# Fitting a nanobody to the charged helices of an archaeal HTH domain

How do you grip a surface that is content in water? The site on this target, an HTH LysR-type domain-containing protein from a Thorarchaeota archaeon, is mostly helical and rich in charged and polar side chains, with a few leucines among them. Each polar group a binder covers gives up water and needs a partner in return.

Target sequence: MEIVRSLRPRWKLWLEKSGVYVFGLGAYTLLRAIQKTGSLSEGARLAGMSYRYAWGVVRKIEKQLGVKLIETHRGGAVGGGGATVTEAALELMSVFSKIGDEFERVAARTFPRD

Starting nanobody: QVQLAESGGGLVQAGGSLRLSCAASGRTSSIVDMGWFRQAPGKERDFVAGIDVDDGGTYYADSVKGRFTITRDNYKNTLYLQMDSLKPEDTAVYYCKGLVRRGRTDIVYDVWGQGTLVTVSS

Folding the sequences together gives this model.
Amino acid sequence: MEIVRSLRPRWKLWLEKSGVYVFGLGAYTLLRAIQKTGSLSEGARLAGMSYRYAWGVVRKIEKQLGVKLIETHRGGAVGGGGATVTEAALELMSVFSKIGDEFERVAARTFPRD
Amino acid sequence: QVQLAESGGGLVQAGGSLRLSCAASGRTSSIVDMGWFRQAPGKERDFVAGIDVDDGGTYYADSVKGRFTITRDNYKNTLYLQMDSLKPEDTAVYYCKGLVRRGRTDIVYDVWGQGTLVTVSS
Repeated sequence: MEIVRSLRPRWKLWLEKSGVYVFGLGAYTLLRAIQKTGSLSEGARLAGMSYRYAWGVVRKIEKQLGVKLIETHRGGAVGGGGATVTEAALELMSVFSKIGDEFERVAARTFPRD
Repeated sequence: QVQLAESGGGLVQAGGSLRLSCAASGRTSSIVDMGWFRQAPGKERDFVAGIDVDDGGTYYADSVKGRFTITRDNYKNTLYLQMDSLKPEDTAVYYCKGLVRRGRTDIVYDVWGQGTLVTVSS
């Protein structure tokens, strides 16, 4: 049908635990930005988030999953020194991006251009 | 396996300029982001500037905006940091960092160079 040719699919991806939202594009973007800059404050700025909001995003997921997503290098609270993403965070980011890539591949096959 | 090698450090007078290079070798197609960090004596290693390899977007620490310029030569797989209007507080060991996809997974890990010393005399 000609109607379908005029349409382009869009999608949103998030991960849930027991029916509760846990991890989405915002969290992915923030964790990558922390990885790029080595700090929560610089990562938050790069991701377009306030420091307070970014901290809340990380802490909420950590509570929901019972794991750390970032670690400080100097032992104290994040914000005074550097931060790195944990192996758990790397795993979440990897799964999220892989699923996103598959959605894009299916969309391209189903809605070809020209 | 990605290896990073910095060069171009040295002694320069305040107000001067210096250009750092970071040559990437190995599986360079696995690099998704590159950046510069620096560590002054007795201080933590701090972010300086970065570049996204896919879209070319650059980003800078506030302390260097307008003075430092990050660029990348995709053909040579070399990252550059042009440092202008240098100040004594820019004195540090400068490190090149790459974010590298390993294996068939989308897991992305840090790779670091050995560092190059920049000394800015007053």

Numbering runs sequentially along each chain and follows no antibody scheme. All structures and binding effects here are computed, not measured. Each trial mutates the nanobody and is compared with the incumbent, the best design so far.

## The loops around the target's Gln35 and Lys36

Trial 1. Is predicted binding enhanced by L99F+Y109E? Result: No, greatly diminished. In the nanobody's CDR3 loop, Leu99 rests against target Gln35 and Lys36, and Tyr109 against target Leu90. The variant has no reliable pose, perhaps because phenylalanine crowds its site or glutamate makes a poor neighbor for leucine.

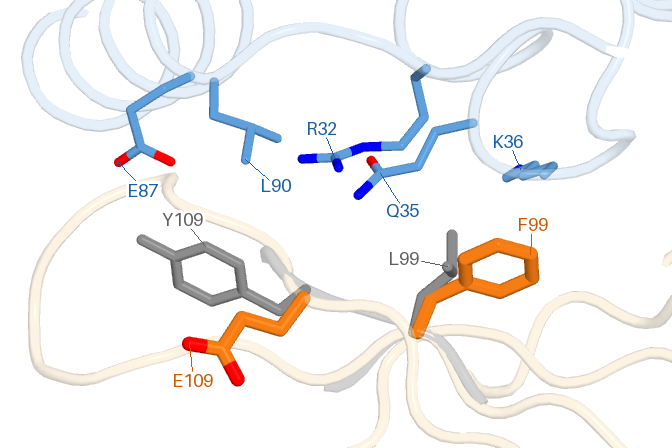
L99F+Y109E overlaid on the incumbent's pose near target Gln35, Lys36 and Leu90, with old side chains gray, new ones orange and target residues blue. Here and below, any dashes link polar atoms that lie close in one sampled model; the text counts only contacts that most of the models share.

Trial 2. Does D52E+Y59N weaken or strengthen modelled binding? Result: Weakens it sharply. In CDR2, Asp52 forms a salt bridge with target Lys36, while Tyr59 lies against target Lys36, Thr37 and Leu46. Glutamate keeps the charge but adds length, and asparagine gives up the ring. Either could explain why the placement becomes uncertain.

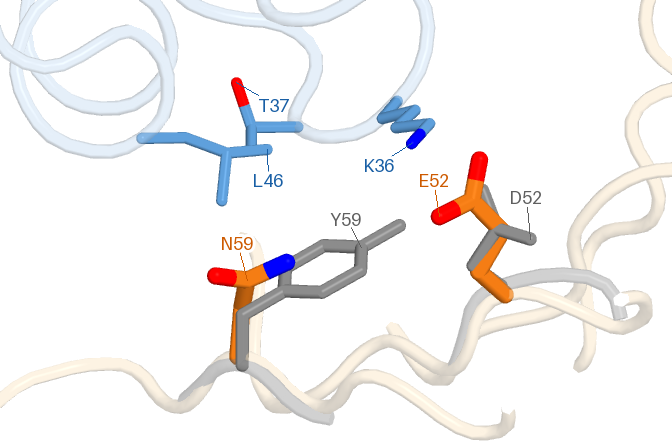
D52E+Y59N overlaid on the incumbent's pose beside target Lys36, Thr37 and Leu46.

Trial 3. Would K97N+L99K hurt how this binder sticks? Result: Yes, it's predicted to hurt. CDR3's Lys97 hydrogen-bonds to the backbone of target Gln35, whereas the shorter Asn97 finds no lasting partner. Lys99 takes over that bond and still touches target Lys36. Although the binder's Asp33 and Asp62 gain contacts, its Val108 and Tyr109 lose theirs, suggesting a shifted loop.

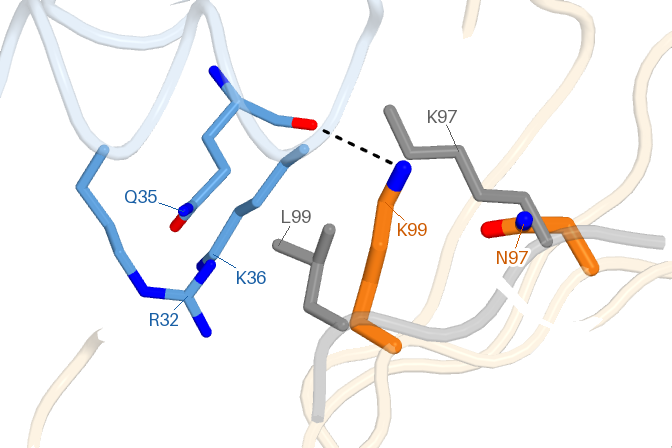
K97N+L99K near target Arg32, Gln35 and Lys36.

Trial 4. Does D106E+V108A enhance predicted binding? Result: No, it falls steeply. CDR3's Asp106 sits near target Asp101, a like charge, and Val108 leans on target Arg32 while its backbone bonds to target Gln35. Glutamate keeps the negative charge and alanine trims the packing surface. No convincing pose emerges.

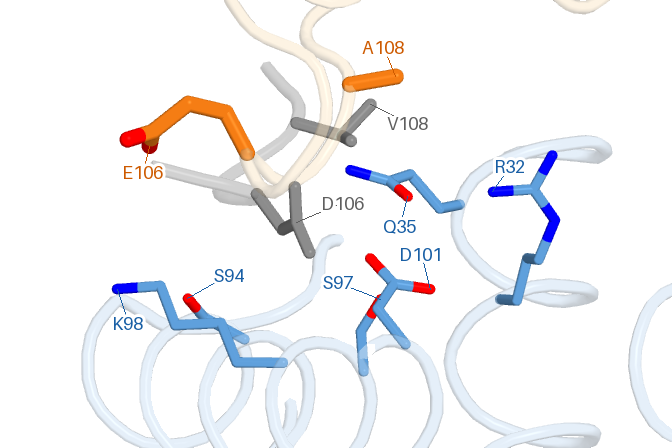
D106E+V108A near target Arg32, Gln35 and Asp101.

Trial 5. Does Y59R+K97W weaken or strengthen computed binding? Result: Weakens it greatly. Arginine puts a positive charge where Tyr59 meets target Lys36, and tryptophan replaces the slender lysine that reaches the backbone of target Gln35. Repulsion or bulk might explain the lack of a dependable pose.

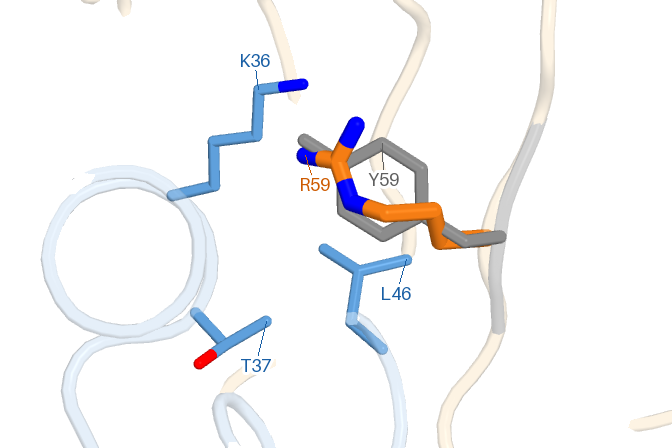
Y59R overlaid on the incumbent's pose beside target Lys36, Thr37 and Leu46.

Trial 6. Would D33E+L99F hurt binding? Result: Yes, it's predicted to hurt badly. CDR1's Asp33 forms a salt bridge with target Lys36, which the binder's Leu99 also touches. Both replacements are larger and may overfill this shared space, though the pose is too uncertain to tell.

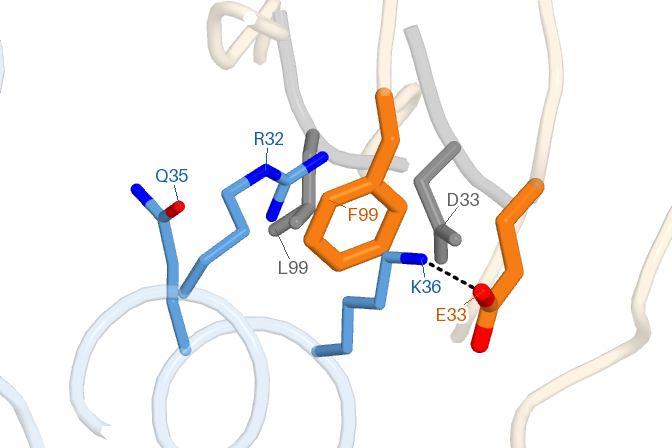
D33E+L99F near target Arg32, Gln35 and Lys36.

## CDR3 and its neighbors along the helices

Trial 7. Is predicted binding enhanced by L99A+D106N? Result: Yes, enhanced. Ala99 gives up leucine's packing and only grazes target Arg32. Asn106 removes the charge facing target Asp101, hydrogen-bonds to that residue and target Ser97, and nestles against target Ser94 and Lys98. An amide can donate hydrogen bonds where a carboxylate cannot, a plausible benefit, though the two mutations aren't separated.

Elsewhere in the binder, Asp33 moves its salt bridge to target Arg32, Lys97 adds a bond to the backbone of target Lys36, and Arg104's backbone bonds to target Lys98. Val108 loses its packing on target Arg32. This variant becomes the incumbent.

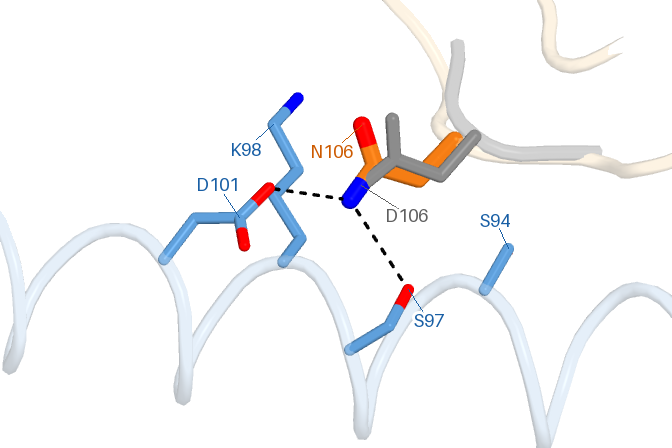
D106N among target Ser94, Ser97, Lys98 and Asp101.

Trial 8. Does Y59D+R104Q weaken or strengthen modelled binding? Result: Weakens it severely, leaving no credible pose. Aspartate might seem to suit target Lys36, but it removes the ring covering that lysine and target Leu46. CDR3's Arg104 bonds to target Lys98 through its backbone, which glutamine retains, so suspicion leans toward position 59.

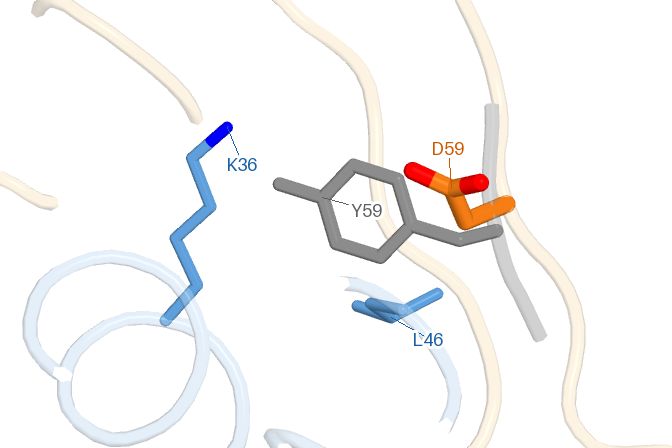
Y59D beside target Lys36 and Leu46.

Trial 9. Would K97T+Y109W hurt binding? Result: Yes, a large loss is predicted. Threonine is probably too short to bond to the backbone of target Gln35 and Lys36 as Lys97 does. Tyr109 now only brushes target Gln35, and the variant has no trustworthy pose to show where tryptophan would go.

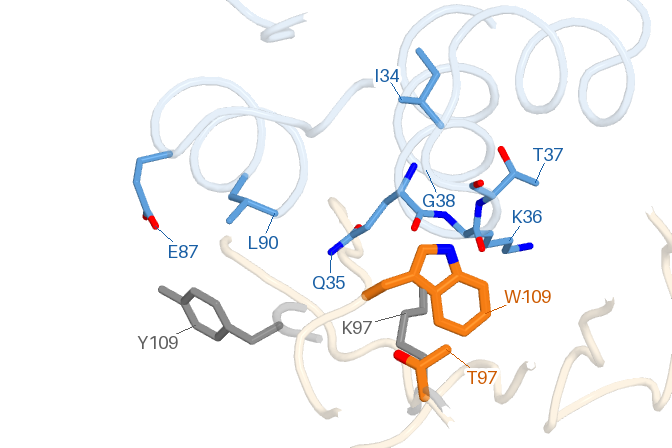
K97T+Y109W overlaid on the incumbent's pose near target Gln35, Lys36, Glu87 and Leu90.

Trial 10. Does V108I+Y109R enhance predicted binding? Result: Yes, it does. Ile108 keeps the backbone bond to target Gln35 and, one carbon larger than valine, restores packing on target Arg32. Arg109 trades tyrosine's glancing contact for a salt bridge with target Glu87. Either or both may help, and both carry forward in the new incumbent.

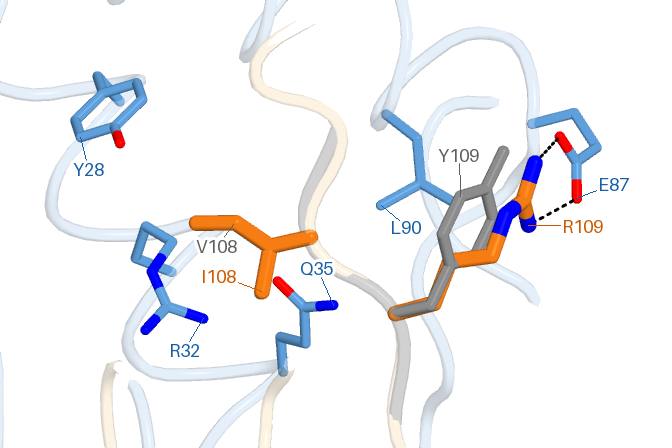
V108I+Y109R near target Arg32, Gln35 and Glu87.

Trial 11. Does K97A+N106R weaken or strengthen computed binding? Result: Weakens it drastically. Alanine removes the amine that bonds to the backbone of target Gln35 and Lys36. Arginine could pair with target Asp101, but may be too long for Asn106's niche beside target Ser97 and Lys98. The variant cannot be placed with confidence.

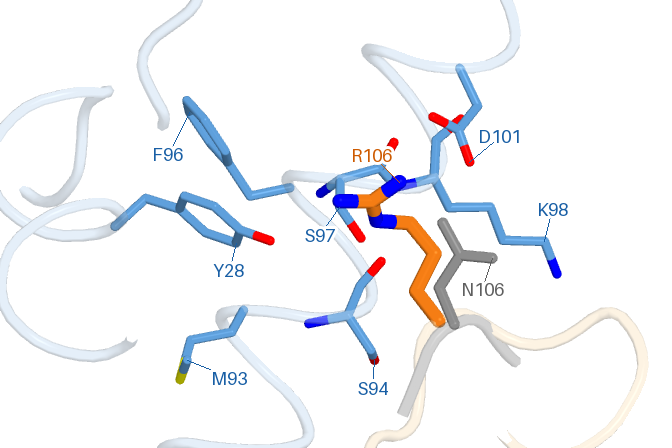
N106R overlaid on the incumbent's pose near target Ser94, Ser97, Lys98 and Asp101.

Trial 12. Would N106D+R109Y hurt binding? Result: Yes, it's expected to hurt. Both mutations restore starting residues. Asp106 still bonds to target Ser97 but again faces the like charge of target Asp101. Tyr109 settles on target Leu90, giving up the salt bridge to target Glu87. A new backbone bond from the binder's Thr105 to target Ser94 apparently doesn't compensate.

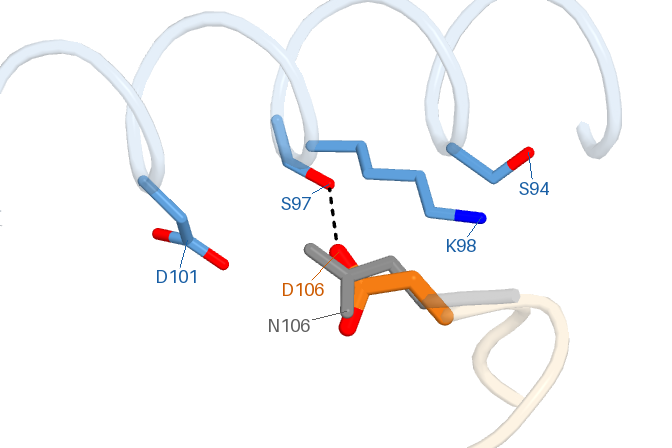
N106D among target Ser94, Ser97, Lys98 and Asp101.

Trial 13. Is predicted binding enhanced by R101K+D110N? Result: No, essentially unaltered. CDR3's Arg101 has no persistent contact, and lysine there just skims target Asp101. Asn110 turns aspartate's faint touch into a bond with the backbone of target Gln35, while the binder's Lys97 loses its bonds to that stretch. One donor may be standing in for another. The incumbent stays.

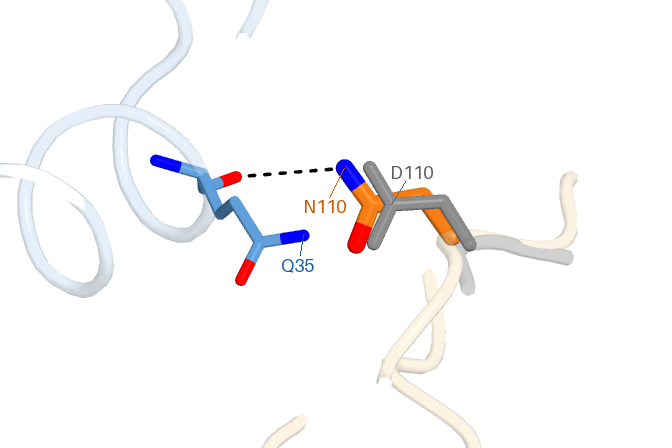
D110N beside target Gln35.

## The Lys36 and Leu46 patch and its surroundings

Trial 14. Does Y59V+N106T weaken or strengthen modelled binding? Result: Weakens it greatly. Val59 keeps contact with target Leu46 but not target Lys36. Thr106 bonds to target Ser94 and Ser97 but misses target Asp101. The binder also loses Asp62's salt bridge to target Arg45 and Arg104's bond to target Lys98, so the cost may be widely spread.

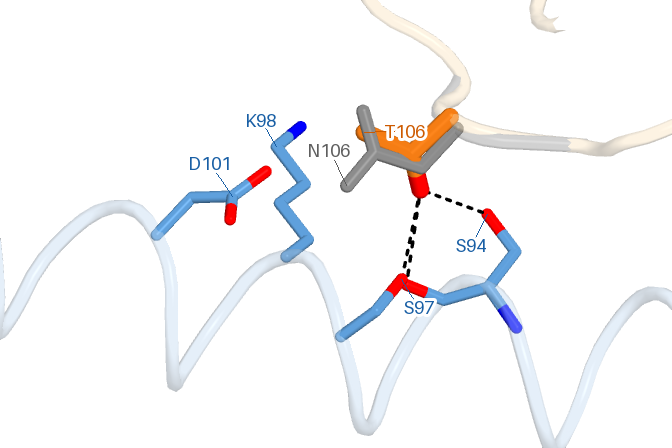
N106T among target Ser94, Ser97, Lys98 and Asp101.

Trial 15. Would K97Y+I108Q hurt binding? Result: Yes, heavily, by prediction. Tyrosine replaces the flexible amine at the backbone of target Gln35 and Lys36 with a rigid ring, and glutamine puts a polar group where Ile108 packs against target Arg32. Either might account for the unresolved pose.

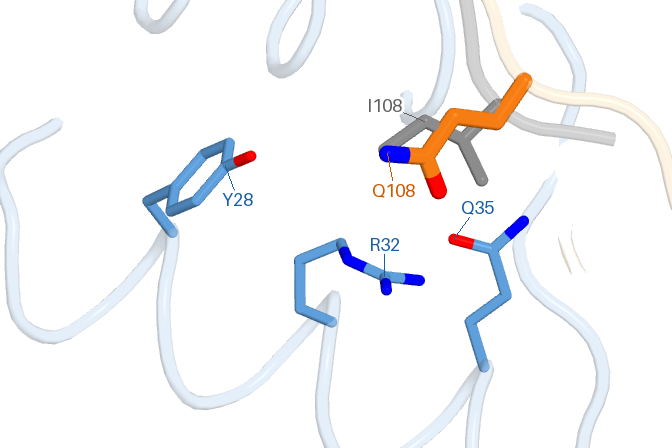
I108Q overlaid on the incumbent's pose near target Tyr28, Arg32 and Gln35.

Trial 16. Does D33G+Y59H enhance predicted binding? Result: No, it is much diminished, and the pose is unreliable. Glycine removes Asp33's salt bridge to target Arg32 and its packing on target Lys36. Histidine keeps a ring at position 59, but a smaller, more polar one that may cover target Lys36 and Leu46 less well.

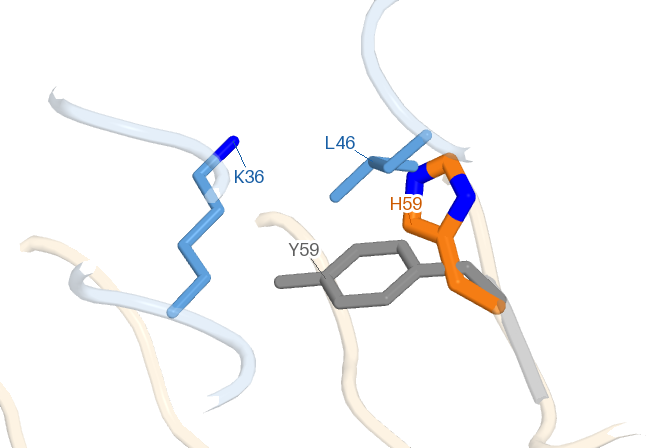
Y59H overlaid on the incumbent's pose beside target Lys36 and Leu46.

Trial 17. Does Y59L+I108F weaken or strengthen computed binding? Result: Weakens it sharply. Phe108 preserves isoleucine's contacts with target Arg32 and Gln35. Leu59, like valine, touches target Leu46 but not target Lys36, and the binder's Lys97 loses its bond to that lysine's backbone. Despite small gains elsewhere, a looser hold on target Lys36 may be the problem, though the contacts hardly explain so large a drop.

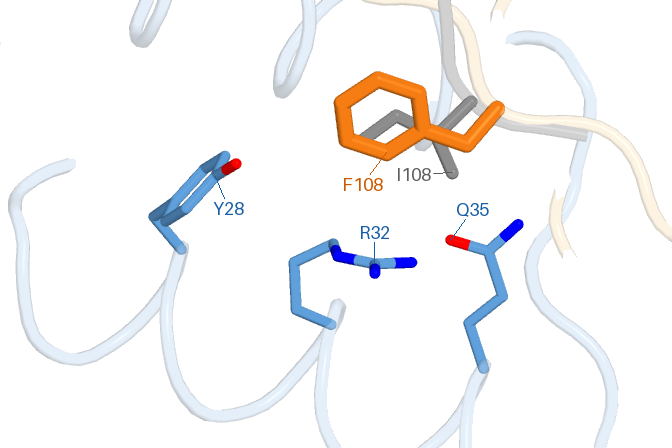
I108F near target Tyr28, Arg32 and Gln35.

Trial 18. Would D33E+D52Q hurt binding? Result: Yes, a steep decline is predicted. Glutamate lengthens the acid paired with target Arg32, and glutamine neutralizes the one paired with target Lys36. No firm pose results, perhaps because these salt bridges depend on reach as well as charge.

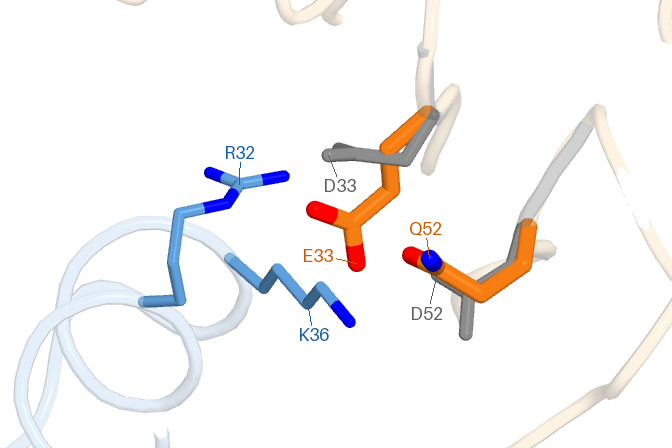
D33E+D52Q overlaid on the incumbent's pose beside target Arg32 and Lys36.

Trial 19. Is predicted binding enhanced by D52Y+A99Q? Result: No, greatly diminished. Tyrosine cannot make Asp52's salt bridge to target Lys36, and glutamine adds bulk where Ala99 sits just within reach of target Arg32. The placement is too doubtful to assign blame.

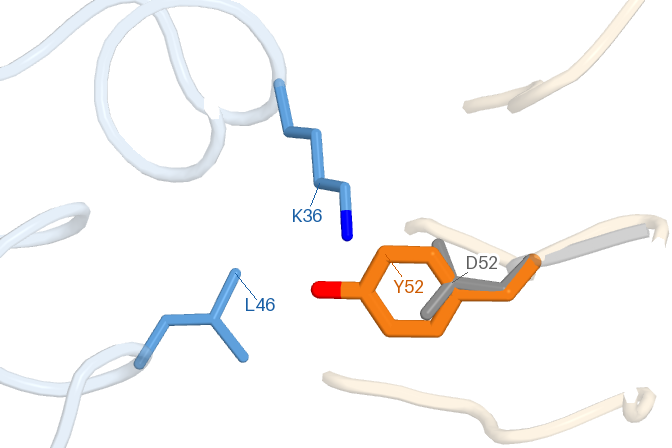
D52Y overlaid on the incumbent's pose beside target Lys36 and Leu46.

## The whole interface

The best design comes from trial 10 and carries L99A+D106N+V108I+Y109R. Its modelled interface is confident, and it is predicted to bind far better than the starting nanobody.

Final sequence: QVQLAESGGGLVQAGGSLRLSCAASGRTSSIVDMGWFRQAPGKERDFVAGIDVDDGGTYYADSVKGRFTITRDNYKNTLYLQMDSLKPEDTAVYYCKGAVRRGRTNIIRDVWGQGTLVTVSS

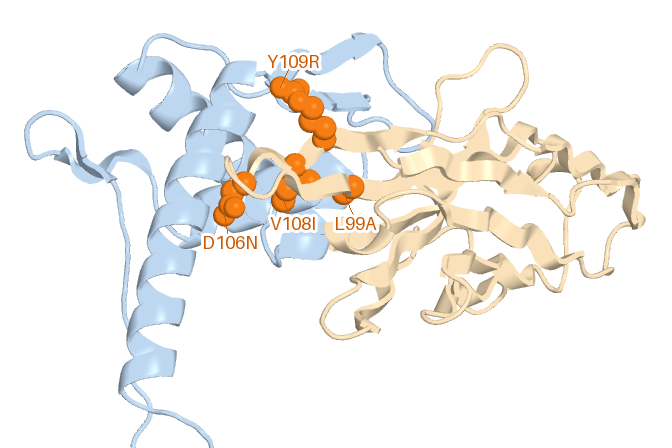
The final complex, with the target pale blue, the nanobody pale orange and side chains that differ from the start as orange spheres.

## What this target wants

Mutations always came in pairs, so single-position preferences are inferences. Around target Arg32, Gln35 and Lys36, the predictions favor short acids at binder positions 33 and 52, a tyrosine at 59 spanning target Lys36 and Leu46, and a lysine at 97 donating to the target's backbone. Every variant replacing one of these fares worse.

Further along CDR3, they favor a small residue at 99, a neutral amide at 106 for target Ser97 and Asp101, isoleucine at 108 against target Arg32, and arginine at 109 for target Glu87. Untested supporting contacts include the binder's Phe37 and Phe47 on target Thr37, Asp62 with target Arg45, and Ile107 on target Leu90.

The predictions argue against bulk at 99, an acid facing target Asp101, longer or uncharged replacements for the aspartates at 33 and 52, and swapping Tyr59 even for another hydrophobic side chain. They favor residues that match their partner in both charge and reach.